Designing a nanobody against a bacterial glycoside hydrolase family 65 C-terminal domain-containing protein

Target sequence: MAPHVGRGGWTWYTGSAGWMYRFVVESLLGLRLEGNRLRIEPCLPADWKAFTVHYRFRETVYHIVVQLIPPASSDQRLSVDGHDEAGMAVQLVDDRLEHWVKVRVQAVSP

Starting nanobody, numbered sequentially along the chain: QVQLVESGGGLVQPGRSLRLSCAASGYDDPDTVSAWYRQAPGKQRELVASIDPNDNPEYADSVKGRFTISRDNGKNTVYLQMNSLKPEDTAVYYCNVDFGKYWGQGTQVTVSS

The two are predicted to dock like this:
């Protein structure tokens, strides 16, 4: 919740900044929360190589490191703390620890 | 077979410095996350510092400005420079590579007058 910008009696919109953040995170970085399951499907070109998102779920932090691999590669995978998952999603739990998520996902074609 | 060997721990006085090293063998992936954790007696293990594949470091608030993580991929070694040590930094320090997968045996750091 952020204060208004400018001074003319404008009403503070608590969702405006949050909406912009969520749009960037979901649309650009491909992070979608469905219940307590976080899907990770970025739509980015290969020259980004890698990026990191520090995702807070209640009292627990997931350090998500995404590595973009060539579009033709079949080596997509997601692991949490060194344990492979069956799909490209993380089941979030609030155990008040810190977790590392390694994501290898295909880049989009140029 | 992955092995991580920590070194550089010891007993030091408050205000002094130590440099920890973690040499990895059987593991050679420069696109990894390496980290240092610590565990004091009776407490949970906590993340102290990490370095991501782009060499971006992150630090726990309690060590920011005092500790520096770095690595030398040519030597497959991760370092933790610990300056201005406090008694609260007393713990067993563990290195960790490959996004939490591989752990070292730990090295004791004791800060005491």
């Amino acid at each position: 919740m952020a204060p208004h910008v400018g001074r003319g009696g404008w009403t503070w919109y608590t969702g405006s900044a949050g909406w912009m953040y969520r749009f960037v995170v979901e649309s650009l970085l491909g992070l979608r929360l469905e219940g307590n399951r976080l899907r990770i499907e970025p739509c980015l070109p290969a020259d980004w190589k890698a990026f990191t998102v520090h995702y807070r779920f209640r009292e627990t932090v997931y350090h998500i490191v995404v590595q973009l691999i060539p579009p033709a590669s079949s080596d997509q995978r997601l692991s949490v703390d060194g344990h492979d998952e069956a799909g490209m999603a993380v089941q979030l739990v609030d155990d008040r620890l810190e977790h590392w998520v390694k994501v290898r996902v295909q880049a989009v074609s140029p | 077979q992955v092995q991580l060997v920590e070194s550089g721990g010891g007993l030091v006085q408050p205000g002094r410095s130590l440099r920890l090293s973690c040499a990895a063998s059987g593991y050679d992936d420069p696109d990894t996350v390496s980290a240092w954790y610590r565990q004091a007696p009776g407490k949970q293990r906590e993340l102290v510092a990490s370095i991501d594949p782009n060499d971006n470091p992150e630090y726990a608030d309690s060590v920011k400005g005092r500790f520096t993580i770095s690595r030398d991929n040519g030597k497959n070694t991760v370092y933790l420079q610990m300056n201005s040590l406090k008694p609260e930094d007393t713990a067993v320090y563990y290195c960790n590579v490959d996004f939490g997968k591989y752990w070292g045996q730990g090295t004791q750091v004791t800060v005491s007058s």

All structures and binding outcomes here were computed, and none was measured in an experiment.

The first candidate put glutamate in place of the nanobody's Lys101, a CDR3 residue that rested against the target's Gly82. It ranked worse than the starting design, which remained the running best. No reliable binding pose emerged, possibly because the target's nearby Asp81 and Asp84 repelled the new negative charge.

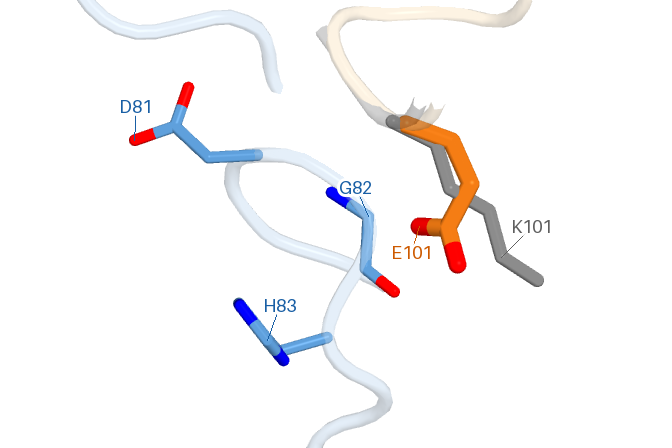
Glutamate (orange) overlaid on binder Lys101 (gray), with target Asp81, Gly82 and His83 (blue). Here and below, any dashes link polar atoms that lie close in one sampled model; the description keeps to bonds found in a majority of the models.

Next came arginine in place of CDR3's Asp98, which formed a salt bridge with the target's Lys102. Predicted affinity was lower. The nanobody's placement became uncertain, probably because an attractive pair had become two positive charges.

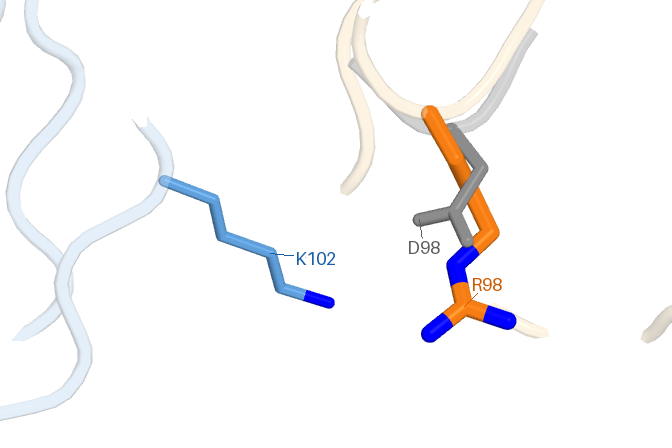
Arginine overlaid on binder Asp98, beside target Lys102.

The third candidate had arginine in place of CDR2's Glu58, which hydrogen-bonded to the target's His54, and histidine in place of CDR3's Phe99, which lay against the target's Val65 and Lys102. The pair was computed to be unfavorable and gave no dependable pose. Histidine may have been too polar for that surface, though either substitution could have been responsible.

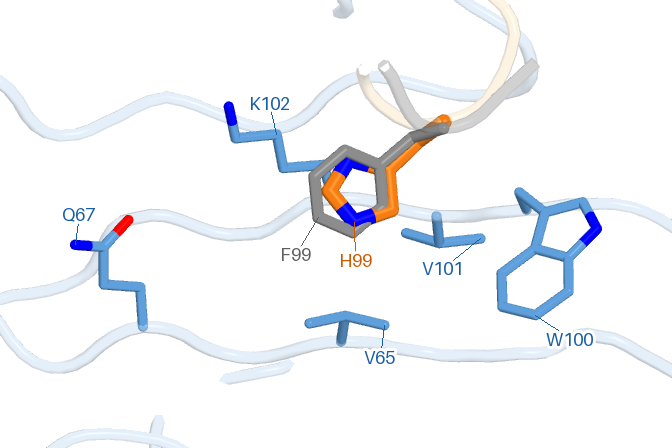
Histidine in place of binder Phe99, near target Val65, Trp100 and Lys102.

Alanine then went in place of Gly100, a CDR3 residue that grazed the target's Asp81 and Trp100. This candidate ranked better and became the running best. Alanine settled against the target's Trp100, and its methyl group may have filled a small gap or steadied the loop.

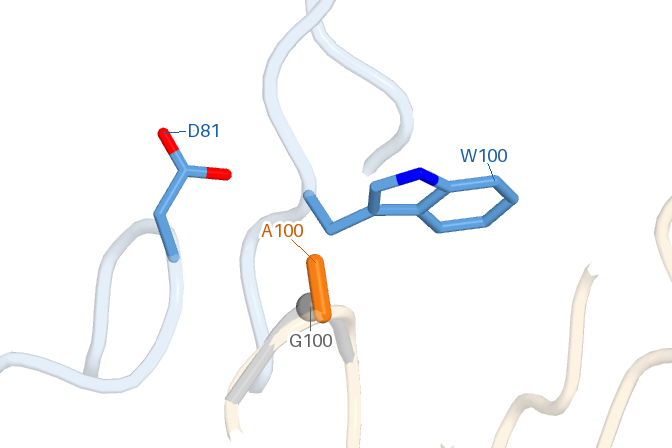
Alanine in place of binder Gly100, with target Asp81 and Trp100.

Proline followed in place of that Ala100, at the contact with the target's Trp100. Predicted affinity was far lower, so alanine stayed. The complex could not be modelled convincingly, perhaps because proline's ring restricted the backbone in a way CDR3 could not accommodate.

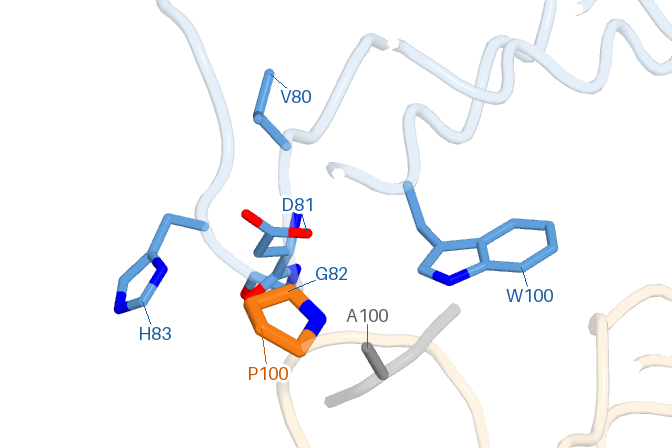
Proline overlaid on binder Ala100, near target Asp81, Gly82 and Trp100.

The sixth candidate put leucine in place of Glu58, by then hydrogen-bonded to the target's Tyr13, and arginine in place of Lys101, still against the target's Gly82. Together they were predicted to be helpful, and both were kept.

Leu58 only brushed the target's His54 and His63. Arg101 retained the Gly82 contact, hydrogen-bonded to that residue's backbone and formed a salt bridge with the target's Asp84. Elsewhere, binder Asn54 lost a hydrogen bond to the backbone of target Gly8, and binder Ala100 came away from target Trp100. Arginine's broad charged tip can engage several oxygens at once, which plausibly outweighed those losses, although leucine may also have contributed.

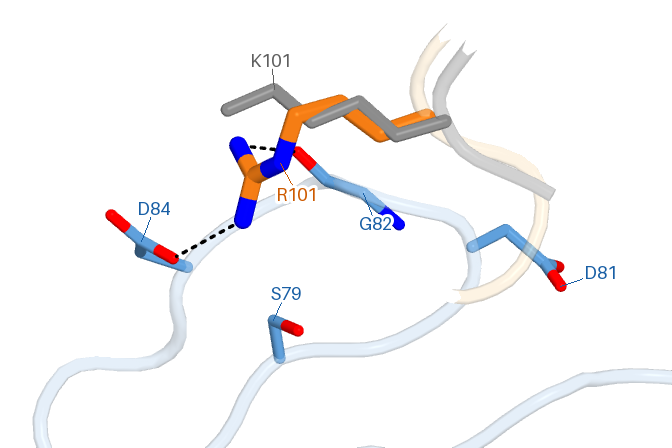
Arginine in place of binder Lys101, with target Asp81, Gly82 and Asp84.

Glutamate in place of CDR2's Asp52, which skimmed the target's Thr52, was paired with phenylalanine in place of Arg101, the partner of target Gly82 and Asp84. This ranked far worse than the running best and left the pose unresolved. Phenylalanine cannot supply arginine's polar bonds, a likely part of the cost.

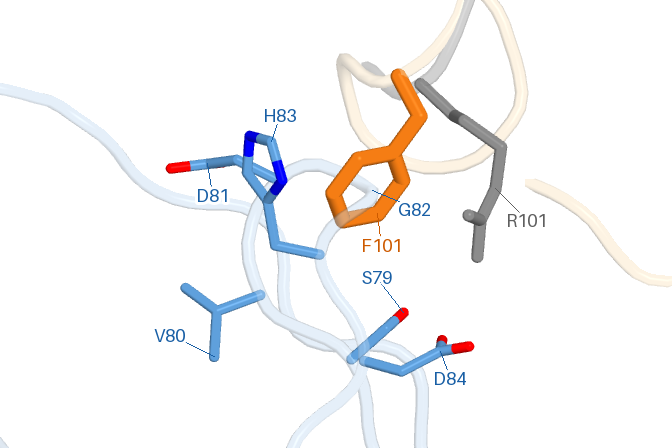
Phenylalanine overlaid on binder Arg101, near target Gly82 and Asp84.

Another candidate put phenylalanine in place of CDR2's Ser50, which touched the target's Trp100, and tryptophan in place of Phe99. That ring now lay against the target's Val65, Trp100, Val101 and Lys102, while its backbone hydrogen-bonded to that of target Gly82. The combination was computed to be strongly unfavorable. No credible pose was found, suggesting that one or both larger side chains did not fit.

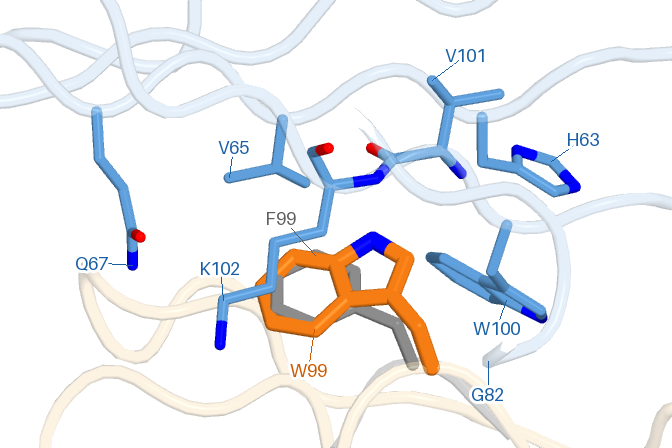
Tryptophan overlaid on binder Phe99, among target Val65, Trp100, Val101 and Lys102.

The ninth candidate restored two starting residues: glycine in place of Ala100, now against the target's Asp81, and lysine in place of Arg101, bonded to the target's Gly82 and Asp84. Predicted affinity was lower. Neither restored residue held a consistent contact, and framework Leu47 lost touch with the target's Trp100. Since Leu58 remained, this supported the value of alanine and arginine as a pair.

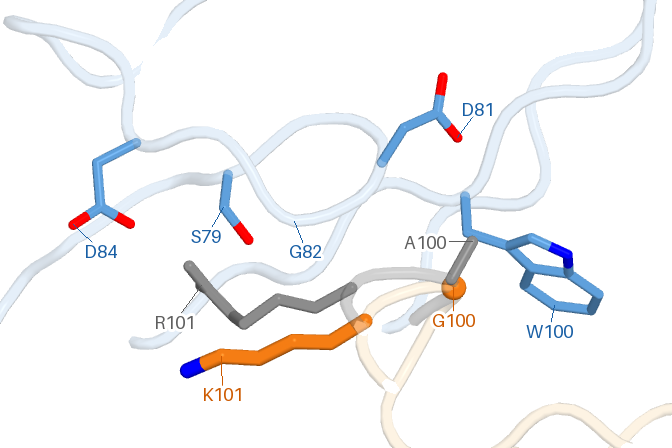
Glycine and lysine in place of binder Ala100 and Arg101, near target Asp81, Gly82 and Asp84.

In CDR2, isoleucine went in place of Pro53, which rested on the target's Val65, and proline in place of Leu58, which lightly touched the target's His54 and His63. The candidate ranked worse. Ile53 met the target's Gly8 instead, Pro58 had no lasting partner, and binder Asn54 gained a hydrogen bond to target Thr11. The new contacts apparently did not compensate for those lost.

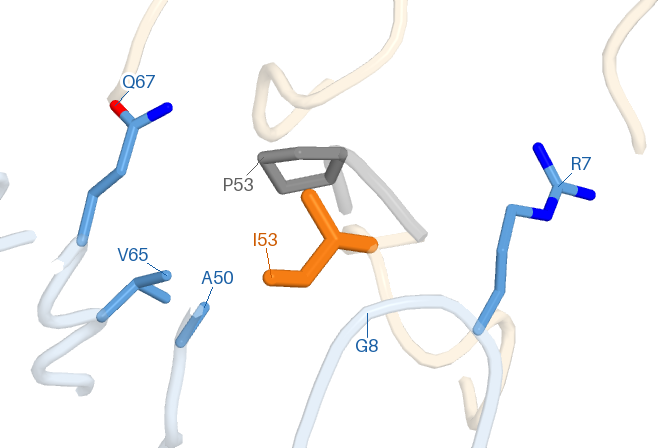
Isoleucine in place of binder Pro53, with target Gly8, Ala50 and Val65.

Glutamate was tried in place of CDR1's Asp29, which formed a salt bridge with the target's Lys102, alongside glutamine in place of CDR2's Asn56, which grazed the target's Gly6. The pair was predicted to be harmless, ranking about the same, and was not adopted. Neither new residue kept a stable contact, so this salt bridge seemed dispensable.

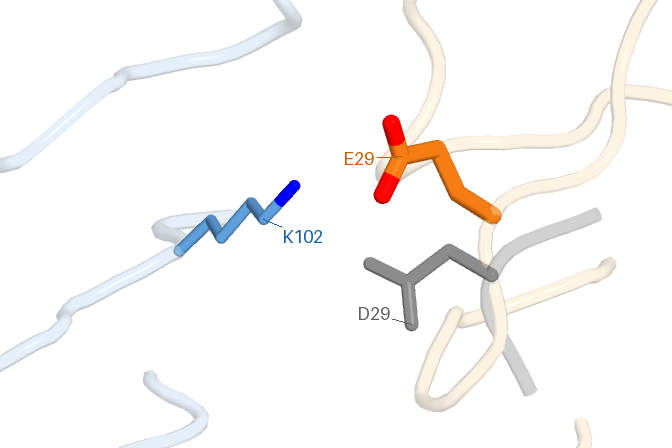
Glutamate in place of binder Asp29, with target Lys102.

The twelfth candidate had isoleucine in place of CDR1's Asp31, whose backbone hydrogen-bonded to the target's Gln67, and phenylalanine in place of Pro53, against the target's Val65. Predicted affinity was higher, making this the running best. Ile31 leaned on Gln67, while Phe53 covered the target's Ala50 as well as Val65. Burying more nonpolar surface probably helped, though neither substitution was tested alone.

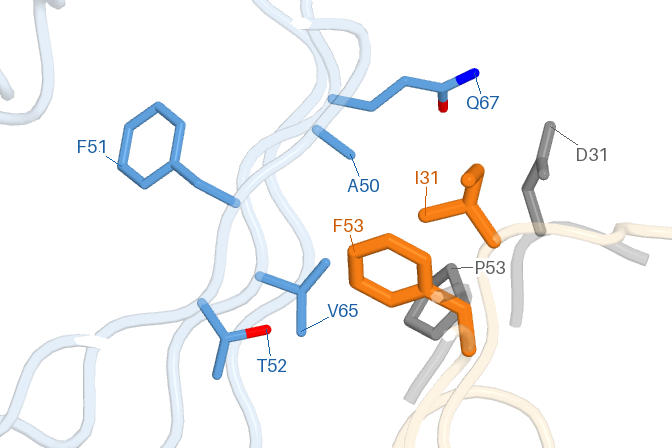
Isoleucine and phenylalanine in place of binder Asp31 and Pro53, near target Ala50, Val65 and Gln67.

Back in CDR3, tyrosine went in place of Phe99, nestled by the target's Val65 and Trp100, and leucine in place of Arg101, bonded to the target's Gly82 and Asp84. These were predicted to be very harmful, and no clear binding arrangement survived. Burying a hydroxyl, losing arginine's salt bridge, or both could explain it.

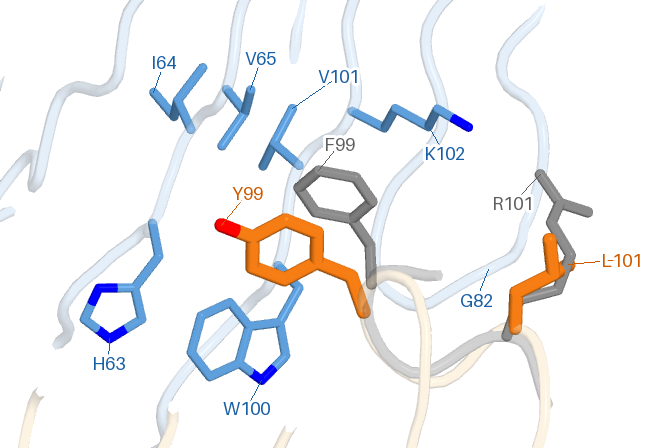
Tyrosine and leucine overlaid on binder Phe99 and Arg101, near target Val65, Gly82 and Trp100.

Then came glycine in place of Asp52, in faint contact with the target's Thr52, and asparagine in place of Asp98, paired with the target's Lys102. The candidate ranked far worse and could not be placed reliably. Asparagine keeps roughly aspartate's shape without its charge, pointing to the lost salt bridge, but glycine may also have loosened CDR2.

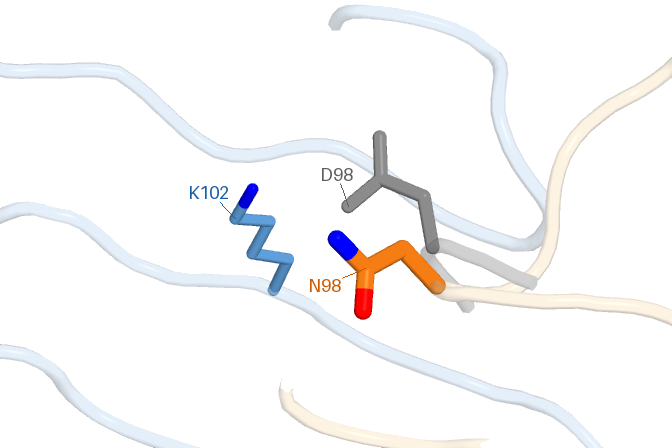
Asparagine overlaid on binder Asp98, beside target Lys102.

Proline in place of Ile31, against the target's Gln67, was combined with histidine in place of Phe53, over the target's Ala50 and Val65. Predicted affinity was much lower, with no trustworthy pose. Proline may have distorted CDR1, and polar histidine may have suited the nonpolar patch poorly.

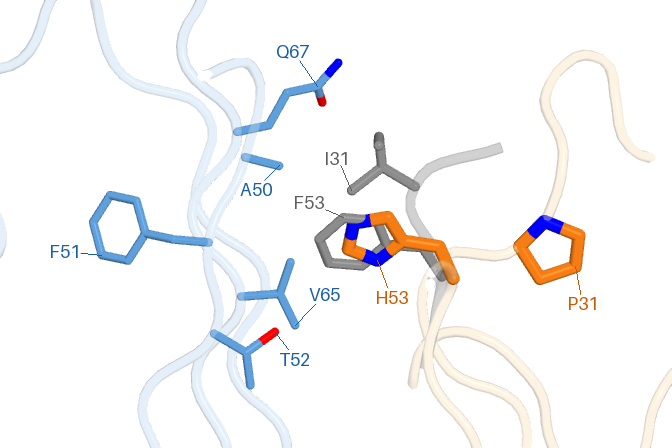
Proline and histidine overlaid on binder Ile31 and Phe53, near target Ala50, Val65 and Gln67.

Asparagine went in place of CDR1's Thr32, which had no persistent contact with the target. This substitution was computed to be favorable and joined the running best. Asn32 had no regular partner either, so the contacts did not explain the gain.

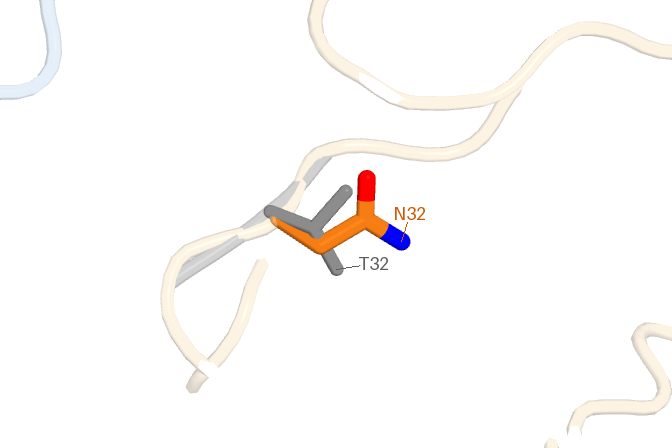
Asparagine in place of binder Thr32, with no target residue close enough to draw.

The next candidate put threonine in place of Phe99, still against the target's Val65, Trp100, Val101 and Lys102 and backbone-bonded to Gly82. It ranked far worse, and the pose became uncertain. Small, polar threonine probably could not fill the space left by the ring.

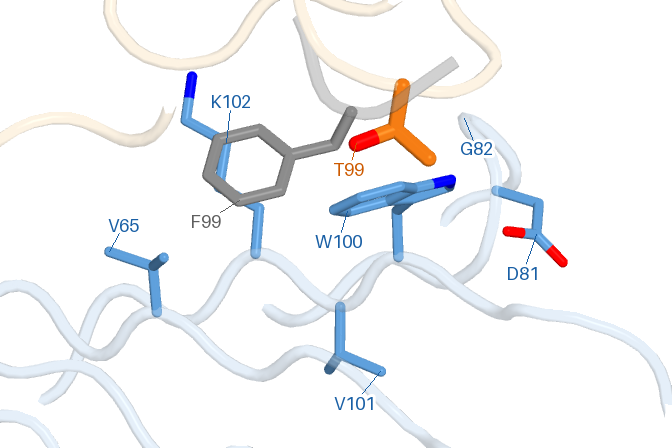
Threonine overlaid on binder Phe99, among target Val65, Trp100, Val101 and Lys102.

The best design overall carried Ile31, Asn32, Phe53, Leu58, Ala100 and Arg101. It ranked far better than the start, and its interface was predicted with confidence.

Its sequence: QVQLVESGGGLVQPGRSLRLSCAASGYDDPINVSAWYRQAPGKQRELVASIDFNDNPLYADSVKGRFTISRDNGKNTVYLQMNSLKPEDTAVYYCNVDFARYWGQGTQVTVSS

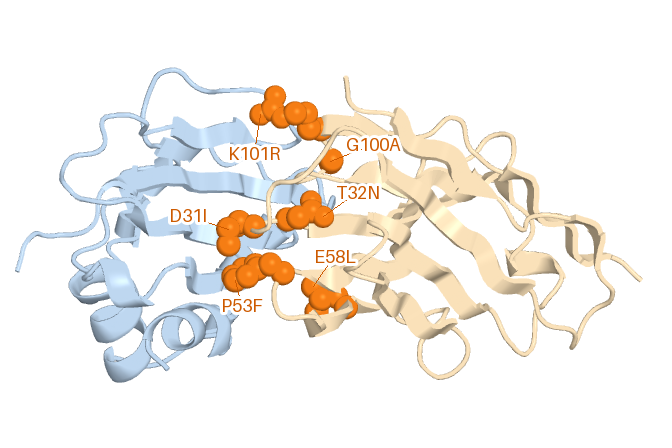
The final complex, with the target pale blue, the binder pale orange and the substituted side chains as orange spheres.

For this target, the predictions favored an interface built around the binder's CDR3: a negative charge at 98 for target Lys102, phenylalanine at 99 against target Val65 and Trp100, alanine at 100, and arginine at 101 for target Gly82 and Asp84. They also favored a nonpolar pair at binder positions 31 and 53, covering target Gln67, Ala50 and Val65, and, for unclear reasons, asparagine at 32. The binder's Val33, Tyr37, Leu47 and Ser50 surrounded the target's Trp100, though none was varied alone.

The predictions disfavored reversing the charge at binder position 98 or 101, proline at 100 and threonine at 99. Other rings at 99, uncharged residues at 98 or 101 and a bulky ring at 50 also looked worth avoiding, although that evidence came only from paired substitutions.